# Designing a minibinder against a bacterial Rieske domain-containing protein

This site on a bacterial Rieske domain-containing protein poses a mixed chemical problem. Hydrophobic side chains lie beside charged loops and exposed backbone, so a binder has to cover nonpolar surface while giving the neighbouring polar groups suitable partners. Every structure and binding effect described here is a computational prediction, not a measurement.

Target sequence: MLHMATWEKICSIADIPQGQRKSFPLGALDILVVSAGKHFYACSNECPVGGESLEDGDLQGHVMRCQAHSCRTDLSNGKCLSEADLEIAIFPLELRDGWIWVKA

Starting minibinder, 85 residues: SNLFESLGAYFRFFDSPEEVEVVMSLLEEAKKDPKEAVKDVGDKIITVKRTEDKEENAYVFTITVVDKKDGDEFTITLREPKDDQ

Co-folded model of the target and the binder:
């Protein structure tokens, strides 16, 4: 099965207030959109260690701490800070006309 | 088309009304001249660039805000249908 990444309209900026996040199913993917500071991040909604949802994690800056294992993930690049060589997918994100778009 | 209404969704990203006023001024400049328009306001550098989407018959305004203190940057895009009819 061949998947070609395309820009998808996810939600309005107002749907994700500062410091909040929401998950969005997109085909086989579960994408987490996170509002941190003046930035939005789009990533796989999976802890890189155990695969648990990151949505309810503890967000500090752009680092998300998984509730299940307290693993820390840098949302700017997808890298796990707690275990070497683990990472999650990061997706391109754009703000267009008040909407959040993600390329996945 | 009303770029001001579209800009309202982004007001939480600006630190002062002066920054919003500068963005509006630069958008007006970009409507007249597609050259990149740049202005300093407080600790920020704001850039507005107009490009064209010929398939959608629309202007695309790209607004970039850079914080001079730490280099933090964000970019937003607003679209306006061409209104030359």
């Amino acid at each position: 099965m061949l998947h070609m990444a395309t820009w998808e309209k996810i939600c309005s900026i107002a749907d994700i207030p500062q410091g909040q996040r929401k998950s969005f199913p997109l085909g086989a993917l579960d994408i987490l959109v996170v509002s941190a500071g003046k930035h939005f991040y789009a990533c796989s909604n999976e802890c890189p260690v155990g695969g648990e949802s990151l949505e309810d994690g503890d967000l500090q800056g752009h680092v998300m701490r998984c509730q299940a294992h307290s693993c820390r993930t840098d949302l700017s690049n997808g890298k796990c800070l707690s275990e070497a060589d683990l990472e999650i997918a990061i997706f391109p994100l754009e703000l267009r006309d008040g909407w959040i778009w993600v390329k996945a | 088309s009303n770029l001001f209404e579209s800009l309202g969704a982004y007001f939480r990203f600006f630190d002062s009304p002066e920054e919003v006023e500068v963005v509006m001024s630069l958008l007006e400049e970009a409507k007249k001249d597609p050259k990149e328009a740049v202005k300093d306001v407080g600790d920020k550098i704001i850039t507005v660039k107009r490009t064209e989407d010929k398939e959608e018959n629309a202007y695309v305004f790209t607004i970039t805000v850079v914080d001079k203190k730490d280099g933090d940057e964000f970019t937003i895009t607003l679209r306006e249908p061409k209104d030359d009819q």

The binder meets the target mainly through its first helix, the following loop and its fourth strand. Each trial edits the baseline, meaning the best design so far, and is compared with it.

## The first helix and the polar rim

The first trial is Phe13Tyr, in the binder's first helix. The phenylalanine rests against target Ile13, Lys38 and Phe40, and its backbone hydrogen-bonds to Lys38. Predicted affinity falls, and the variant has no reliably modelled binding mode. Tyrosine adds only a hydroxyl, so this largely nonpolar spot may tolerate extra length or polarity poorly.

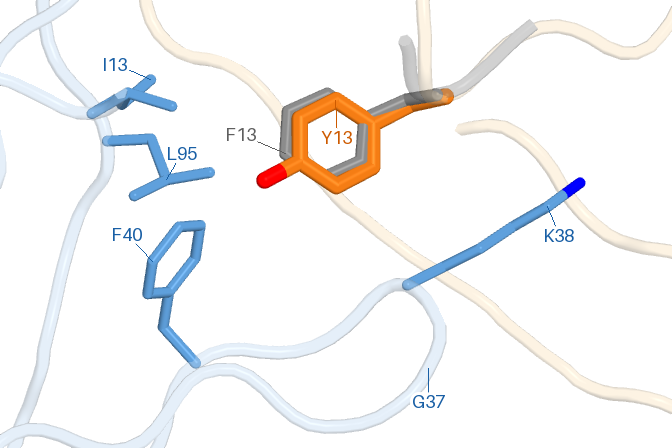
Phe13Tyr, with the old side chain in gray, the new one in orange, and target residues including Ile13, Lys38 and Phe40 in blue. In every panel, a dashed line is a polar contact in that particular model; the discussion ignores those that don't recur across predictions.

Asp72Arg reverses a charge on the binder's fourth strand, where the aspartate lies against target His39 and hydrogen-bonds to it. The edit is predicted to be deleterious, and the binder's placement becomes uncertain. A carboxylate can accept a hydrogen bond from histidine, a role that arginine is unlikely to fill.

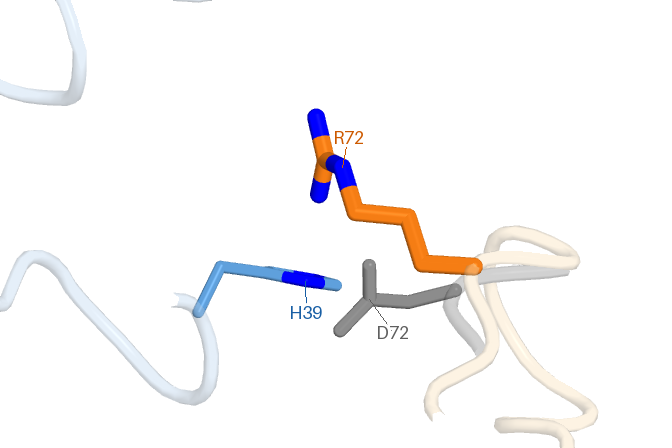
Asp72Arg beside target His39, with the variant laid onto the earlier design's pose.

Asp67Asn removes a charge from the binder's third strand, at a residue with no persistent target contact. The prediction is neutral, and the edit is not kept. Asparagine makes no lasting contact either, which probably explains the indifference. Elsewhere, binder Arg12 loses its packing against target Pro17 at no evident cost.

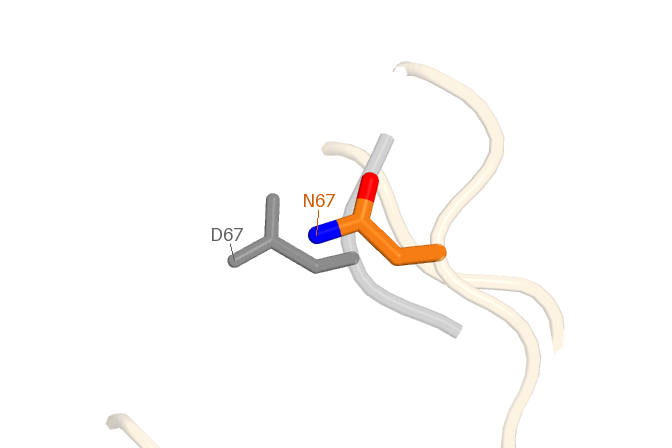
Asp67Asn, with no target residue close enough to be drawn.

Asp15Leu changes the binder loop residue that forms a salt bridge with target Lys38. Predicted affinity falls sharply, and no dependable arrangement of the complex emerges. Leucine is branched like aspartate but offers lysine no countercharge, so the missing ion pair is a likely cause.

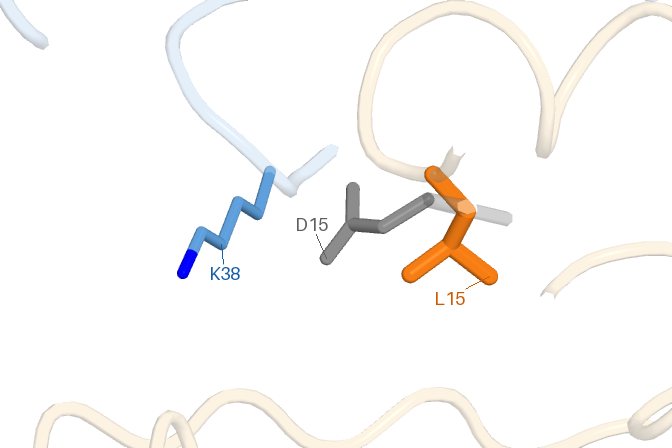
Asp15Leu and target Lys38.

Back on the binder's helix, Arg12Tyr replaces a residue that hydrogen-bonds to target Ser35 and the backbone of Ile16 while lying against Pro17. The variant comes out behind in the prediction, with its docking unresolved. A rigid ring bearing a hydroxyl probably cannot reproduce arginine's flexible reach and spread of hydrogen-bond donors.

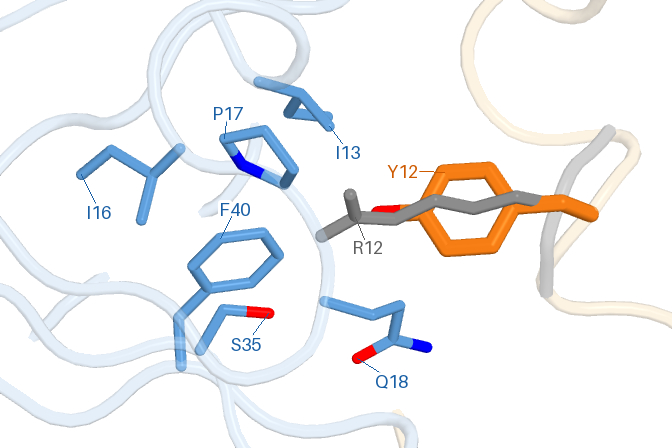
Arg12Tyr among target Ile16, Pro17, Ser35 and Phe40.

Asp72Asn swaps acid for amide at the binder's hydrogen bond to target His39. This edit is expected to reduce affinity, and the modelled complex is too uncertain to yield contacts. Asparagine keeps the size and can still hydrogen-bond, so together with the arginine result this suggests that the negative charge itself matters.

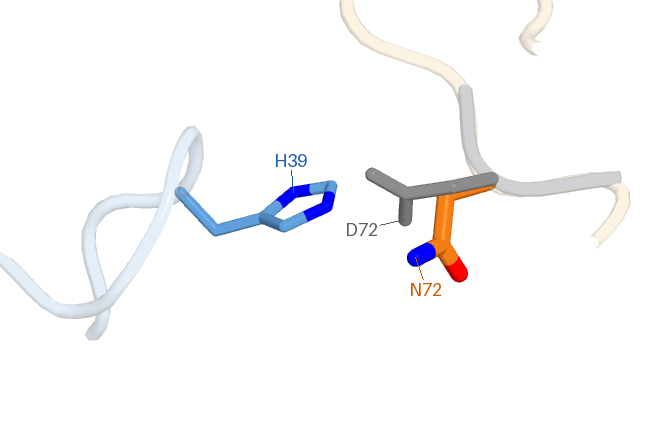
Asp72Asn near target His39, with the variant superimposed on the earlier design's pose.

Arg12Lys puts a different cation at the binder position that contacts target Ile16, Pro17 and Ser35. Predicted affinity drops, and the binder finds no well-defined placement. Positive charge alone appears insufficient. Arginine's flat guanidinium group can span separate acceptors in a way that lysine's compact amine may not.

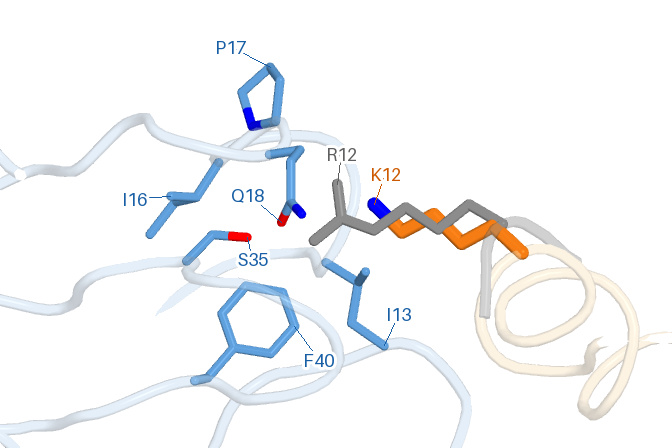
Arg12Lys with target Ile16, Pro17, Gln18 and Ser35.

Arg12Pro places a cyclic residue at the same binder position, facing target Ile16, Pro17 and Ser35. It too is predicted to be deleterious, with no trustworthy bound structure. Proline has no donor for arginine's hydrogen bonds, and its lack of a backbone NH may also disturb the helix.

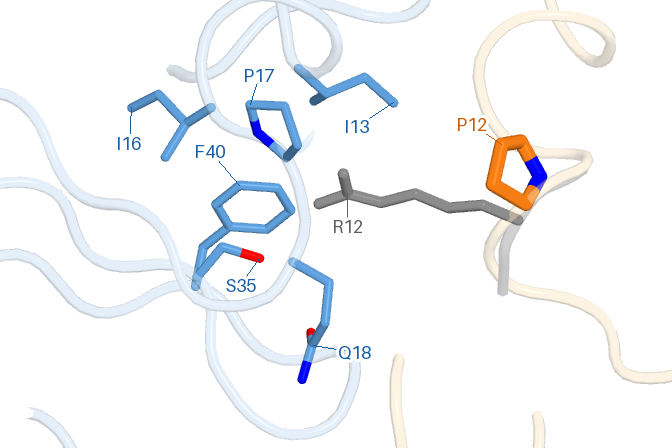
Arg12Pro with target Ile16, Pro17 and Ser35.

Tyr10Ile alters a binder helix residue that nestles against target Ile13, Leu95 and Gly98 and hydrogen-bonds to the backbone of Asp97 and Gly98. Predicted affinity is essentially unchanged, so the baseline keeps tyrosine. Isoleucine has no stable target contact, while binder Arg12 shifts its packing from target Pro17 to Phe40. The contacts do not readily explain why so much can be lost, a reminder that a well-connected residue is not necessarily essential.

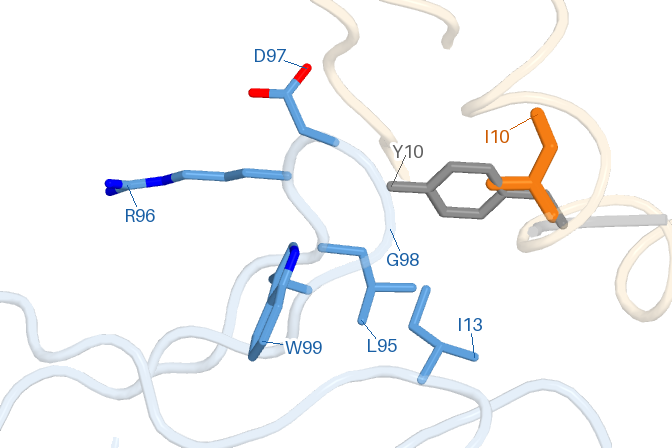
Tyr10Ile near target Ile13, Leu95, Asp97 and Gly98.

Asp15Trp brings a large aromatic group to the binder loop position that pairs with target Lys38. The variant comes out far behind in the prediction and cannot be placed with confidence. Tryptophan can in principle stack against a lysine, but its resemblance to the leucine outcome points to what both lack, the carboxylate.

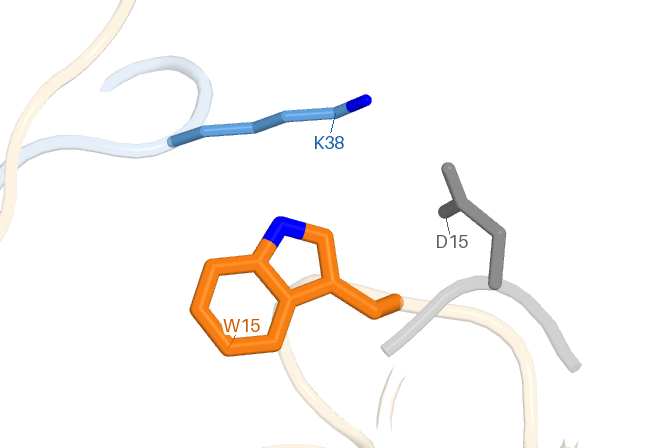
Asp15Trp and target Lys38.

Arg12Thr substitutes a small polar side chain where the binder reaches target Ile16, Pro17 and Ser35. The edit is expected to reduce affinity, and the binding geometry is left unclear. Threonine can hydrogen-bond, but it is probably too short to bridge these partners. The starting design remains the baseline.

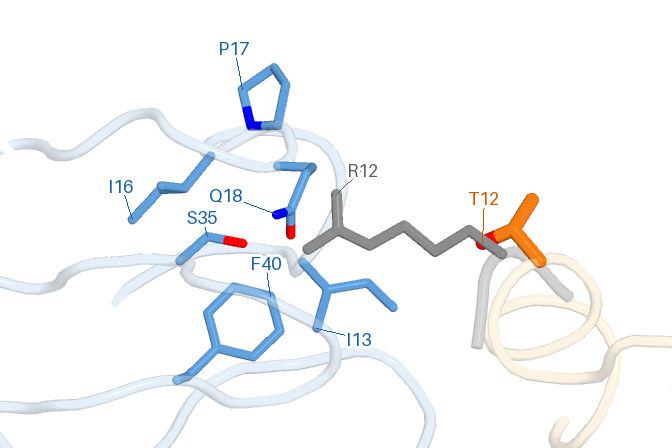
Arg12Thr with target Ile16, Pro17, Ser35 and Phe40.

## The paired strand and the helix beside it

Leu78His lies on the binder's fourth strand, where leucine only grazes target Asp97. Predicted affinity rises, and the edit joins the baseline. Histidine hydrogen-bonds to Asp97, so the gain plausibly comes from giving that acidic residue a polar partner in place of a hydrocarbon neighbour.

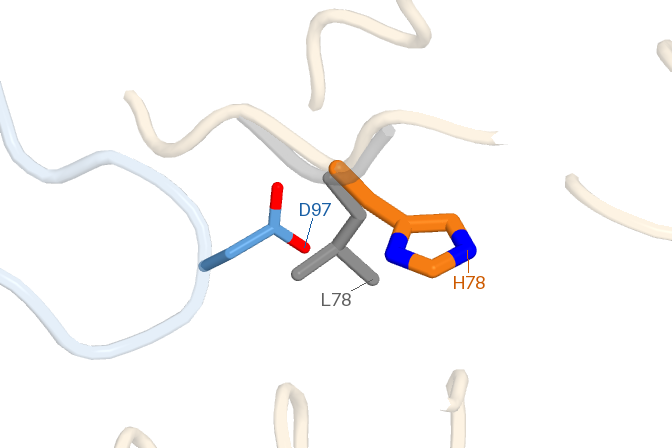
Leu78His and target Asp97.

On this baseline, Arg12His puts an imidazole at the binder position that engages target Ile16, Pro17 and Ser35. The variant comes out behind in the prediction and is dropped. Histidine holds no consistent contact with the target. Packing is also lost between binder Phe13 and target Ile13, and between binder Phe74 and target Lys38, which suggests that arginine helps seat the wider interface.

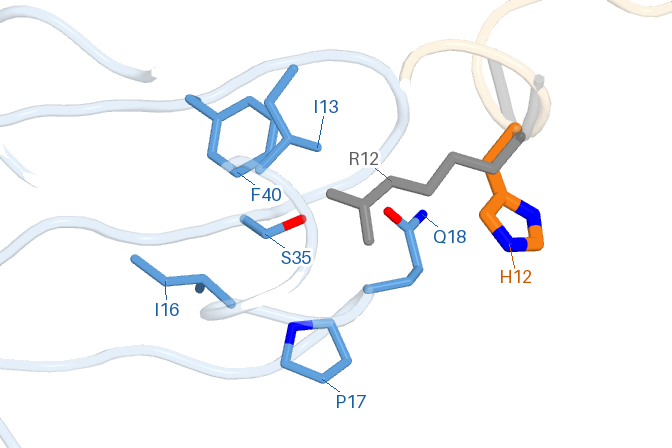
Arg12His with target Ile13, Ile16, Pro17 and Ser35.

Ile76Phe enlarges a residue on the binder's fourth strand that sits against target Leu95. The edit is predicted to be strongly beneficial and is carried forward with His78. Phenylalanine touches the same leucine, perhaps covering it more fully with its broad ring. Meanwhile, binder Arg12 loses its hydrogen bond to the target Ile16 backbone, and binder Phe13 loses both its packing against target Ile13 and its backbone bond to target Lys38. The contacts alone therefore do not explain the size of the gain.

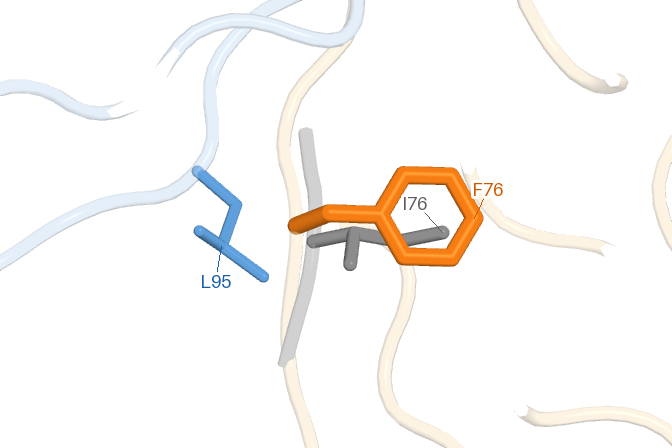
Ile76Phe and target Leu95.

Thr77Tyr changes the adjacent binder residue, whose backbone hydrogen-bonds to the backbone of target Leu95 and Asp97. The variant draws level with the baseline in the prediction, so threonine stays. Tyrosine preserves the pairing and adds packing against target Glu94 and Arg96. Binder Arg12 gains a hydrogen bond to the target Gly37 backbone and contact with target Phe40, which binder Phe13 no longer touches. This position probably contributes mostly through its backbone.

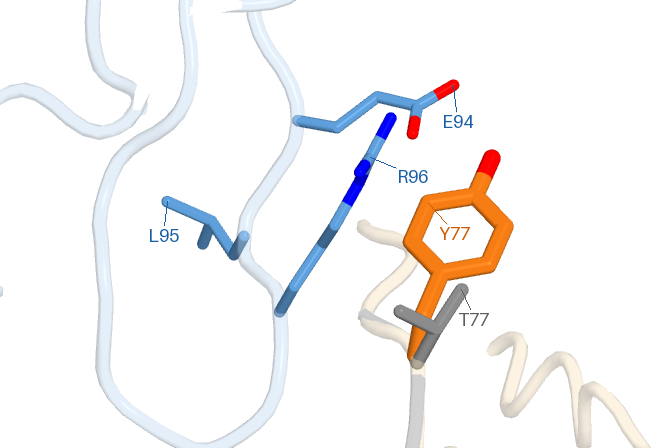
Thr77Tyr alongside target Glu94, Leu95 and Arg96.

Phe13Leu puts a smaller, aliphatic side chain on the binder's helix, where the baseline's phenylalanine contacts target Lys38 and Phe40. The edit is expected to enhance affinity and is kept. Leucine lies against Lys38 and restores the backbone hydrogen bond to it, though it gives up Phe40. Binder Ala9 now meets target Gly98, binder Arg12 regains its bond to the target Ile16 backbone, and binder Asp15 re-forms its salt bridge with target Lys38. A compact nonpolar residue may let the helix settle better. That would also fit the tyrosine result, although tyrosine was tried on an earlier baseline.

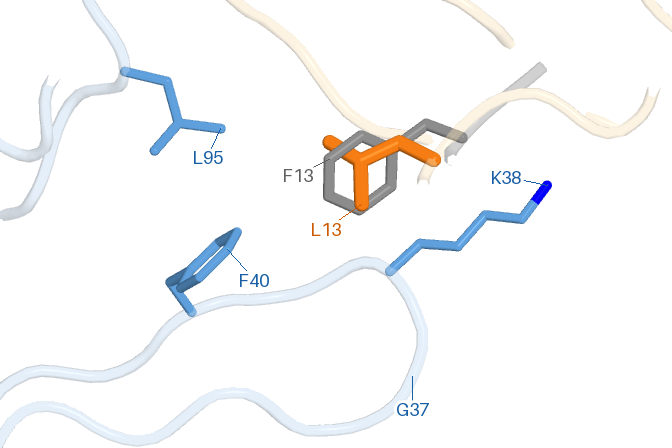
Phe13Leu with target Gly37, Lys38, Phe40 and Leu95.

## The whole interface

The best design combines Leu78His, Ile76Phe and Phe13Leu. It comes out far ahead of the start in the prediction, and its interface is modelled with confidence.

Final sequence: SNLFESLGAYFRLFDSPEEVEVVMSLLEEAKKDPKEAVKDVGDKIITVKRTEDKEENAYVFTITVVDKKDGDEFTFTHREPKDDQ

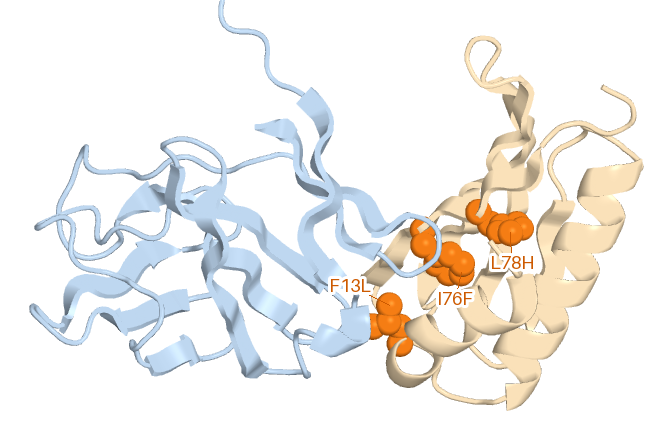
The final complex, with the target in pale blue, the binder in pale orange, and side chains that differ from the start as orange spheres.

On the binder's helix, the predictions favor arginine at position 12, reaching target Ser35 and the Ile16 backbone, over every replacement tried. At position 13 they favor a modest hydrophobic residue such as leucine. They also favor aspartates at binder positions 15 and 72, facing target Lys38 and His39 respectively.

Along the binder's fourth strand, the preferred pattern is an aromatic ring at position 76 against target Leu95, backbone pairing at 77, and a hydrogen-bonding side chain such as histidine at 78 for target Asp97. Binder positions 10, 67 and 77 each tolerate the one alternative tried, without predicted benefit. The changes to avoid in the binder are replacing Arg12, even with lysine, putting tyrosine at 13, neutralizing or reversing Asp72 and, above all, trading Asp15 for a hydrophobic residue.